# Exploring a minibinder's interface with a peptidyl-prolyl cis-trans isomerase

The binder covers a patch of a peptidyl-prolyl cis-trans isomerase where strands and a short helix present nonpolar side chains, bordered by polar and charged loops. The binder itself is a 63-residue protein with three helices.

Target sequence: MTAILHTNKGDITIEFFEAQAPNTVANFVKLAGEGFYDGTKFHRVIKGFMIQGGDPLTKDESKMDLWGTGGPGYKFADELGEGNKNNKNDIGTISMANAGPNTNGSQFFINVASNNFLDGKHTVFGRVTAGMDTIMSIENTATDENDRPKSPVVINSITLP

Starting binder sequence: DEKKQEEKLAKKLAKKLAKRMKKKGTTDPKKEVKDFLSGIGSVSENDEFFKMLLEFLEELAKR

Predicted starting complex, target first:
Amino acid sequence: MTAILHTNKGDITIEFFEAQAPNTVANFVKLAGEGFYDGTKFHRVIKGFMIQGGDPLTKDESKMDLWGTGGPGYKFADELGEGNKNNKNDIGTISMANAGPNTNGSQFFINVASNNFLDGKHTVFGRVTAGMDTIMSIENTATDENDRPKSPVVINSITLP
Amino acid sequence: DEKKQEEKLAKKLAKKLAKRMKKKGTTDPKKEVKDFLSGIGSVSENDEFFKMLLEFLEELAKR
Repeated sequence: MTAILHTNKGDITIEFFEAQAPNTVANFVKLAGEGFYDGTKFHRVIKGFMIQGGDPLTKDESKMDLWGTGGPGYKFADELGEGNKNNKNDIGTISMANAGPNTNGSQFFINVASNNFLDGKHTVFGRVTAGMDTIMSIENTATDENDRPKSPVVINSITLP
Repeated sequence: DEKKQEEKLAKKLAKKLAKRMKKKGTTDPKKEVKDFLSGIGSVSENDEFFKMLLEFLEELAKR
């Protein structure tokens, strides 16, 4: 199963690991289909590390001081270890941000380096199959002292099959 | 060579954090590493990567 993130920097195509992370994939697909991610920003961009988005508070620039604290109003369990053979935070994978064990919500990050120190701590639920040039464009955007893009990077919509 | 790639990443991030600390005038490397990694989730101070990043940051702060 795939999704296309239509950003103001271009498209990103994600192939999901449904067999390995079924609940995480189902959560992302549900939120995307509801338009939950529409208008959210990549609010934390760190060159050589990762790009992070999926916080609904990022739709509201007046709440910029709160960006990174939002979610969908619920939390759900990690899908790690032997149950997820693809739980390697390799370059080009998409993983859930969290606040410790079993606190997945809506925020995710895309690895732009091999961040394998995160393996076993963050559910990896997909990989980029097209649009790595878009991801690199986002990675290289100018950022402020809090790693926020100076020119906003916005997910306009998500196409599901 | 996963350890060597991890070391390169830690060195890059330590340089970024050191520059940030100098600009802010802050002097607590452990807090800076903790705040930085908490953006994606909690990372234990006993974690090998946490320790490596802190070690490099402390070395840069001694200059």

Every structure here is modelled, and every verdict on binding is a prediction drawn from it, not a measurement. Each design makes one replacement in the best design so far.

## 1. I40V

What happens when the binder's I40, in helix 2, becomes the smaller valine?

Result: I40V is a poorer predicted binder, so isoleucine stays. I40 nestles among the target's M50, F109, L118 and H122. Valine keeps the backbone hydrogen bond to target N98 and adds one to H122, but no longer reaches L118. It probably fills this nonpolar pocket less completely.

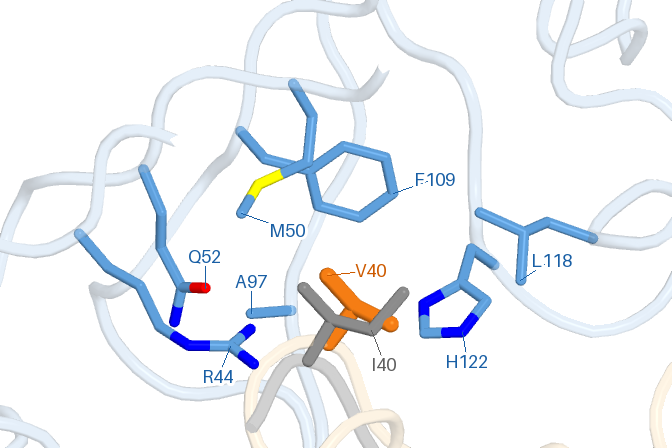
I40V, with the old side chain gray, the new one orange, and target residues including M50, F109, L118 and H122 blue. Only one of the repeated predictions is pictured each time, with dashes for its possible hydrogen bonds; the discussion ignores those that don't recur across predictions.

## 2. G39N

How does asparagine fare in place of the binder's G39, also in helix 2?

Result: The modelled interface deteriorates, and G39N is dropped. The backbone hydrogen bond to target Q52 survives, while the added side chain presses against target R44. That new contact may represent crowding, which glycine avoids by having no side chain.

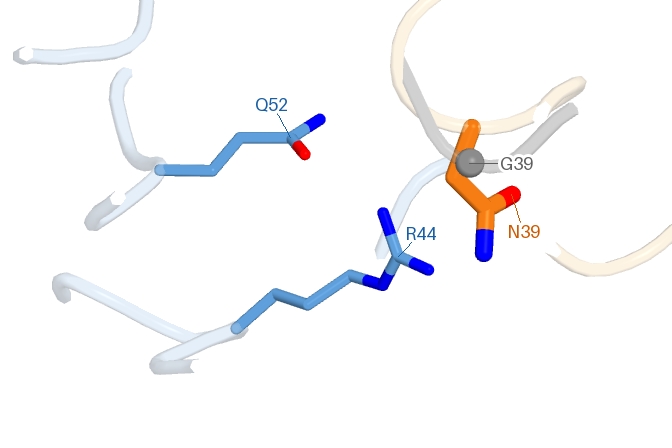
G39N beside target R44 and Q52.

## 3. R20Y

What follows from replacing the binder's charged R20, in helix 1, with tyrosine?

Result: R20Y is about level by the score and is not kept. A salt bridge to target D147 gives way to a glancing contact with target E145. Elsewhere, binder L13 and S42 engage target F49 and H122 respectively, while binder G41 loses its backbone hydrogen bond to target N98. These changes may cancel, or each may matter little.

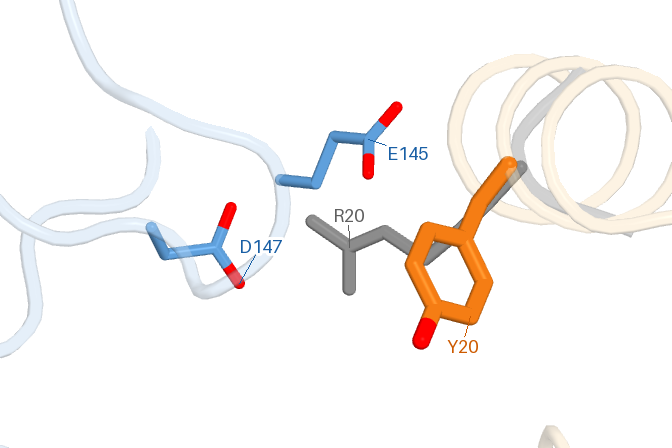
R20Y with target E145 and D147.

## 4. L9Y

The binder's L9, in helix 1, rests against target F117. How does tyrosine compare?

Result: L9Y is less likely to bind, by the model, so leucine remains. Tyrosine still meets F117, and binder D35 and L37 gain contacts, but binder K16 loses its salt bridge to target D147. Accommodating the larger ring may shift the binder unfavorably.

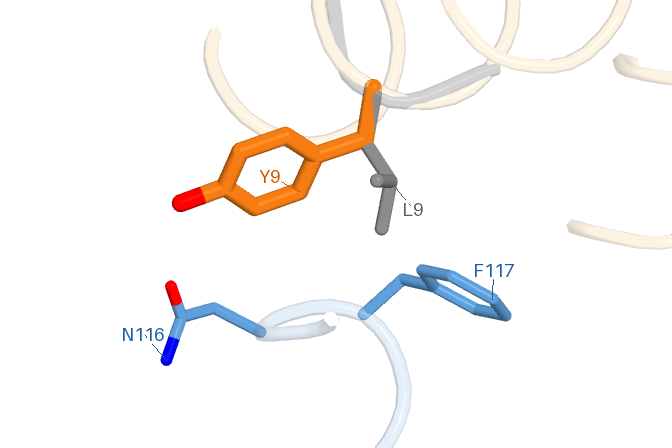
L9Y near target N116 and F117, with the old binder laid onto the new pose.

## 5. L9R

What if the binder's L9 becomes arginine instead?

Result: L9R is predicted to be harmful and is set aside. Arginine leaves target F117 and only grazes target S114 and N116, and binder K16 again loses its salt bridge. A charged side chain seems a poor substitute for leucine against an aromatic ring.

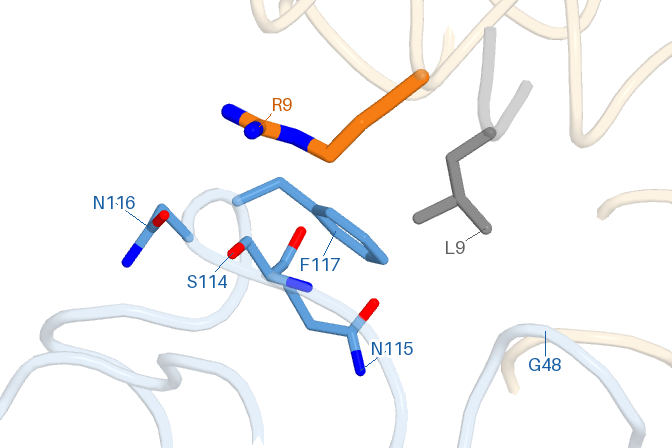
L9R among target S114, N116 and F117.

## 6. E6L

How does the model respond to leucine at the binder's E6, in helix 1?

Result: E6L is predicted to be harmless but brings no advantage, so it is not adopted. Glutamate only brushes target F117, whereas leucine lies against it. Binder L13 and L37 also gain nonpolar contacts, while binder G41 loses its bond to target N98. More packing does not automatically improve a design.

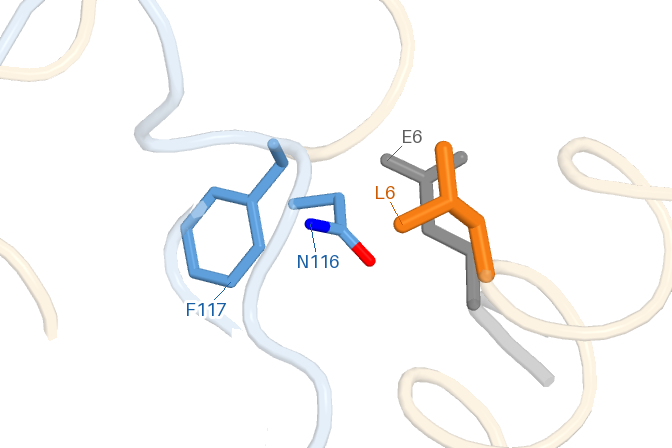
E6L next to target N116 and F117.

## 7. E6D

And if the binder's E6 becomes aspartate, with the same charge on a shorter side chain?

Result: The modelled interface improves, and E6D joins the best design so far. Aspartate only skims target N116 and F117, but binder E2 gains a salt bridge to target K88, and binder L13 settles against target F49. The benefit may be indirect, though that L13 contact also appears in designs that do not improve.

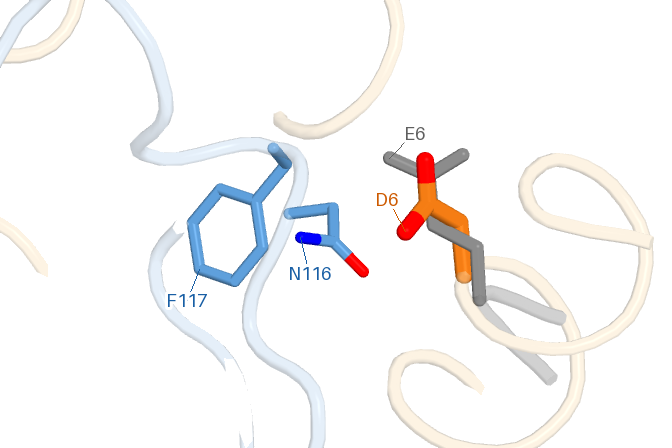
E6D alongside target N116 and F117.

## 8. G39T

What does threonine do in place of the binder's G39?

Result: G39T is inferior by the score, and glycine stays. Threonine keeps the backbone bond to target Q52 and both touches and hydrogen-bonds to target R44. Binder S42 and V43 gain contacts too. Fitting a branched side chain here apparently costs more than these additions return.

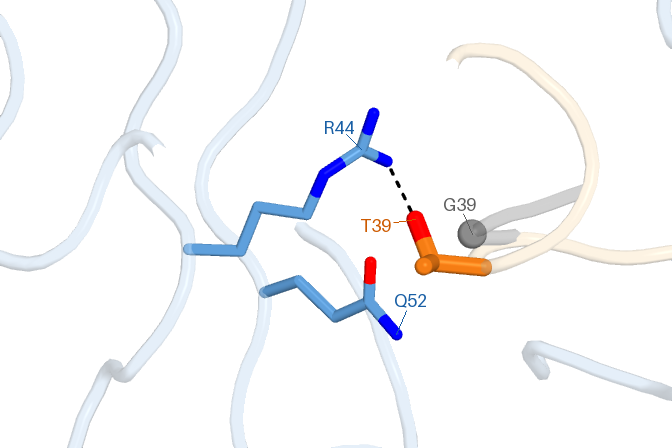
G39T with target R44 and Q52.

## 9. K12F

The binder's K12, in helix 1, has no lasting contact with the target. What changes with phenylalanine?

Result: K12F is about as likely to bind, by the model, and is not carried forward. The ring reaches target K47 and G48, but this contact may be too superficial to matter.

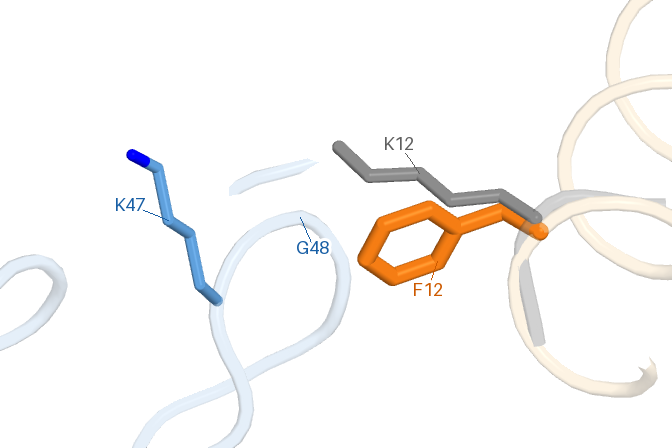
K12F near target K47 and G48.

## 10. R20N

How does the short, neutral asparagine perform at the binder's R20?

Result: The modelled interface holds roughly steady with R20N, and arginine is retained. Asparagine trades the salt bridge to target D147 for contact with target E145. Together with R20Y, this suggests that this particular bridge is dispensable.

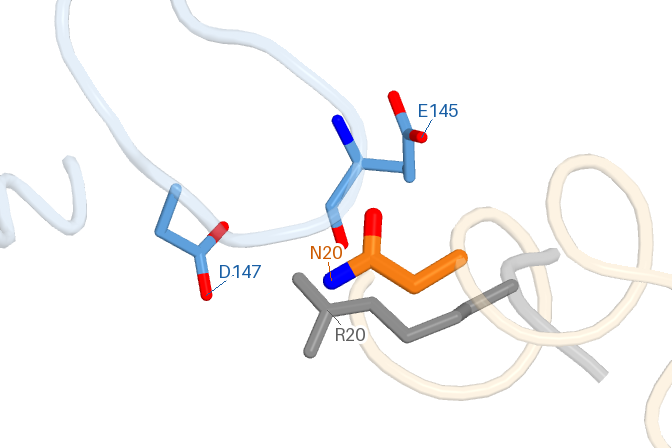
R20N beside target E145 and D147.

## 11. S42A

What comes of changing the binder's S42, in the loop after helix 2, to alanine?

Result: S42A is a better predicted binder and is carried forward with E6D. Both residues make only faint contact with target N98, A99 and G100, so the contacts do not explain the gain. Removing a hydroxyl that lacks a steady partner is one possible reason.

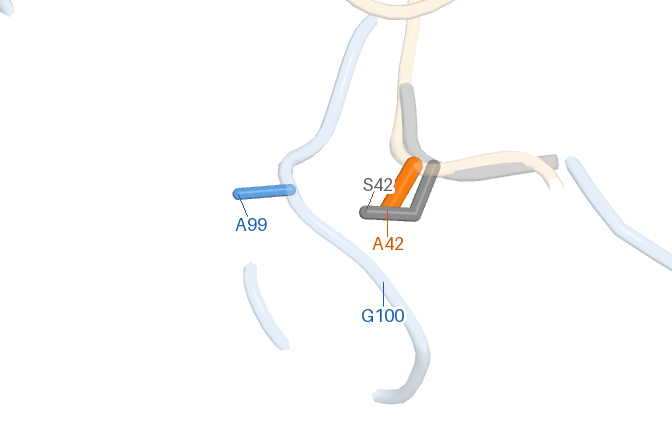
S42A next to target A99 and G100.

## 12. K12F

With alanine now in the loop, how does the binder's K12F replacement fare?

Result: It is again a comparable predicted binder, so lysine stays. Phenylalanine meets target K47 and G48 as before, and binder D6 gains a hydrogen bond to the backbone of target F117, with no evident benefit.

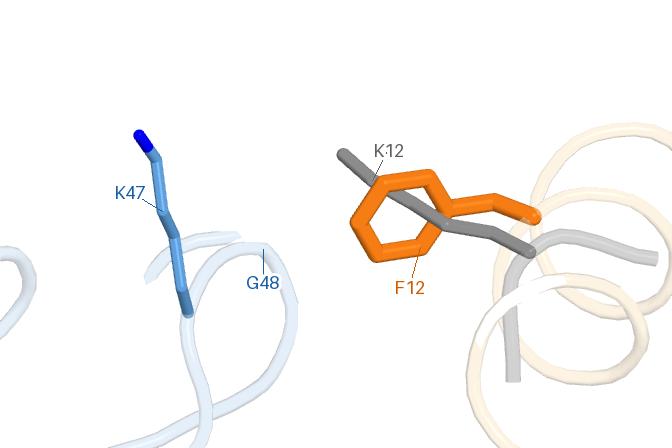
K12F with target K47 and G48.

## 13. F49D

What happens when the binder's own F49, in helix 3, becomes aspartate?

Result: F49D is far less likely to bind, by the model, and is discarded. The phenylalanine lies against target F117. With aspartate, the binder cannot be placed reliably, so its new contacts are unknown. Exchanging an aromatic ring for a charge plausibly disrupts this nonpolar contact, and perhaps the binder's fold.

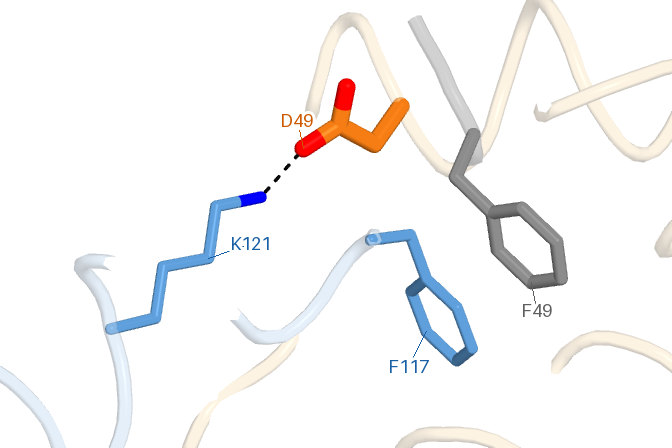
Binder F49D with target F117 and K121.

## 14. E2M

How does methionine compare with the binder's E2, at the start of helix 1?

Result: E2M is essentially tied by the score and is not kept. Glutamate touches target N116 and pairs with target K88, but also sits near the target's negative D119. Methionine keeps the N116 contact and removes both attraction and repulsion, which may offset each other. Binder G41 also loses its bond to target N98.

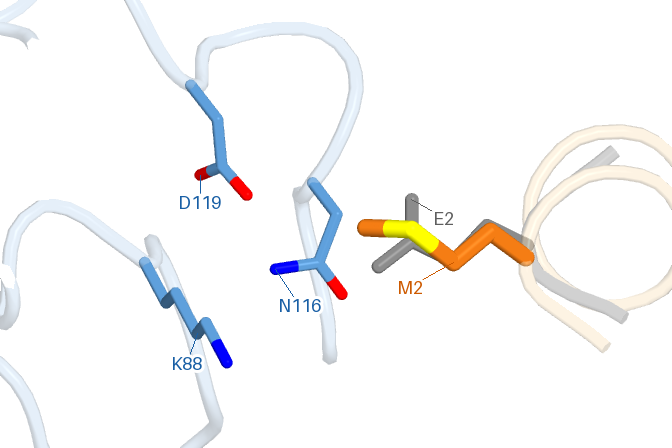
E2M among target K88, N116 and D119.

## 15. G39Y

What is the effect of tyrosine at the binder's G39?

Result: The modelled interface deteriorates sharply, and G39Y is rejected. The ring lies against target R44, and the backbone hydrogen bond to target Q52 disappears. Asparagine, threonine and tyrosine all point to limited room here, with the largest faring worst.

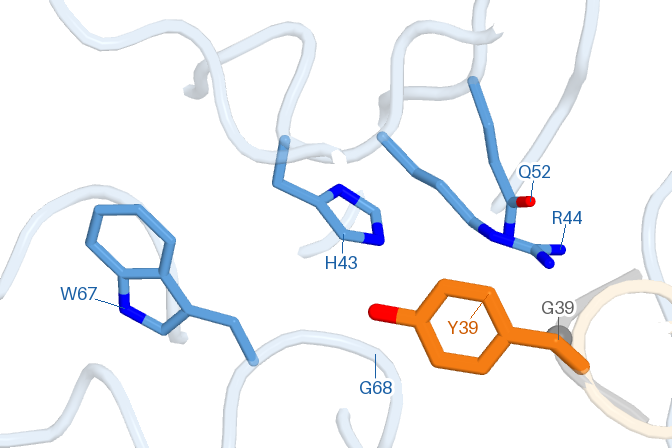
G39Y amid target residues including R44, Q52 and W67.

## 16. E2H

What if the binder's E2 becomes histidine?

Result: E2H is predicted to be helpful and joins E6D and S42A in the best design so far. Histidine touches target N116, without glutamate's salt bridge to target K88 or its like charge near target D119. Relief of repulsion may contribute, but methionine offers that too, and the contacts do not explain histidine's advantage.

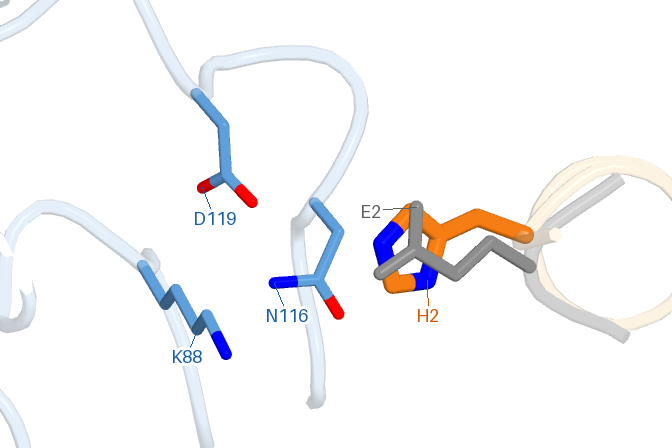
E2H with target K88, N116 and D119.

## 17. L9R

How does arginine at the binder's L9 behave in this updated sequence?

Result: L9R is a much poorer predicted binder, and leucine stays. This time arginine keeps contact with target F117 and hydrogen-bonds to target N115 and the backbones of G48 and S114. Other contacts appear too, but binder H2 leaves target N116, binder K16 loses its bridge to target D147, and binder R20 loses its bond to target E145. Satisfying arginine seems to pull helix 1 out of position.

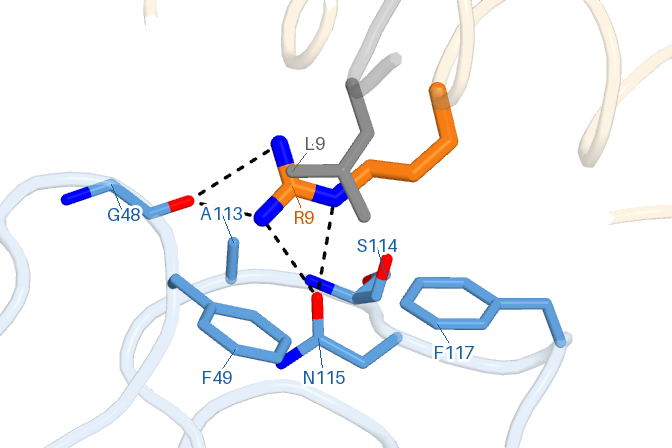
L9R surrounded by target residues including G48, S114, N115 and F117.

## 18. G41L

What does leucine do at G41, in the binder's loop?

Result: G41L is far inferior by the score and is dropped. Leucine reaches target L118 and H122, but the backbone hydrogen bond to target N98 is lost. Other designs lose that bond harmlessly, so the likelier cause is added bulk or a loop shape that needs glycine's flexibility.

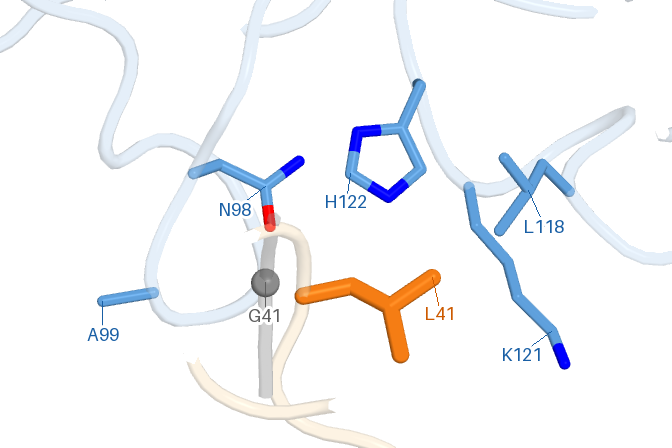
G41L near target N98, L118 and H122.

## 19. K24L

How does leucine fare at the binder's K24, in helix 1?

Result: K24L is predicted to be harmless, with no gain, and is not adopted. Lysine only brushes target E145 and N146, and leucine makes no lasting contact. Binder R20 loses its salt bridge to target D147, again at little apparent cost.

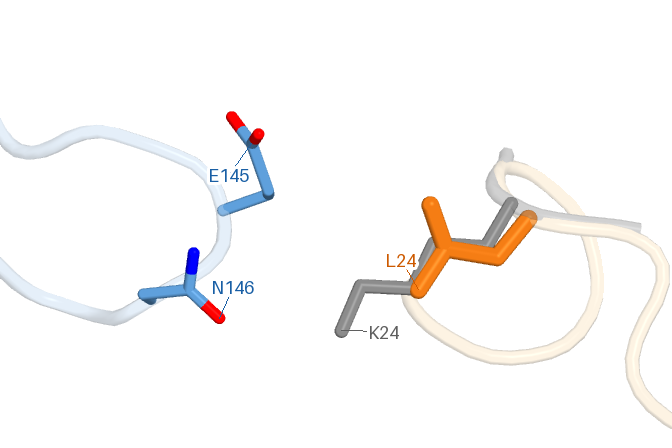
K24L beside target E145 and N146.

## What the predictions favor

The best design overall carries E2H, E6D and S42A, and is a far better predicted binder than the starting sequence.

Final binder sequence: DHKKQDEKLAKKLAKKLAKRMKKKGTTDPKKEVKDFLSGIGAVSENDEFFKMLLEFLEELAKR

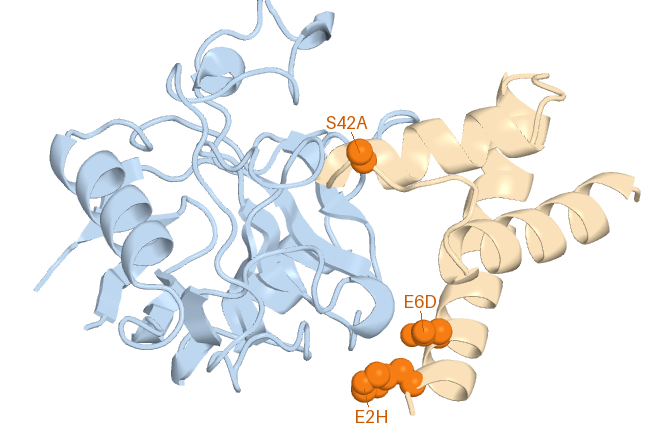
The final complex, with the target pale blue, the binder pale orange, and side chains that differ from the start as orange spheres.

At the center of the interface, the predictions favor a pocket-filling nonpolar residue between two glycines. Binder I40 sits among target F49, M50, F109 and L118, while the backbone from G39 to G41 hydrogen-bonds to target Q52 and N98. Around this center, binder L9 and F49 cover target F117 with nonpolar side chains. Binder L13 and F36 meet target F49, although neither is tested by replacement.

Among the salt bridges, binder K16 to target D147 may matter, since it disappears with every harmful L9 replacement, but no design isolates it. Binder D47 to target K121 is untested, and the binder's R20 bridge appears optional.

The predicted gains come from the binder's margins: histidine at position 2, aspartate at 6 and alanine at 42. The model favors keeping these around an unchanged center, and avoiding larger residues at G39 or G41, a smaller one at I40, tyrosine or arginine at L9, and a negative charge at the binder's F49.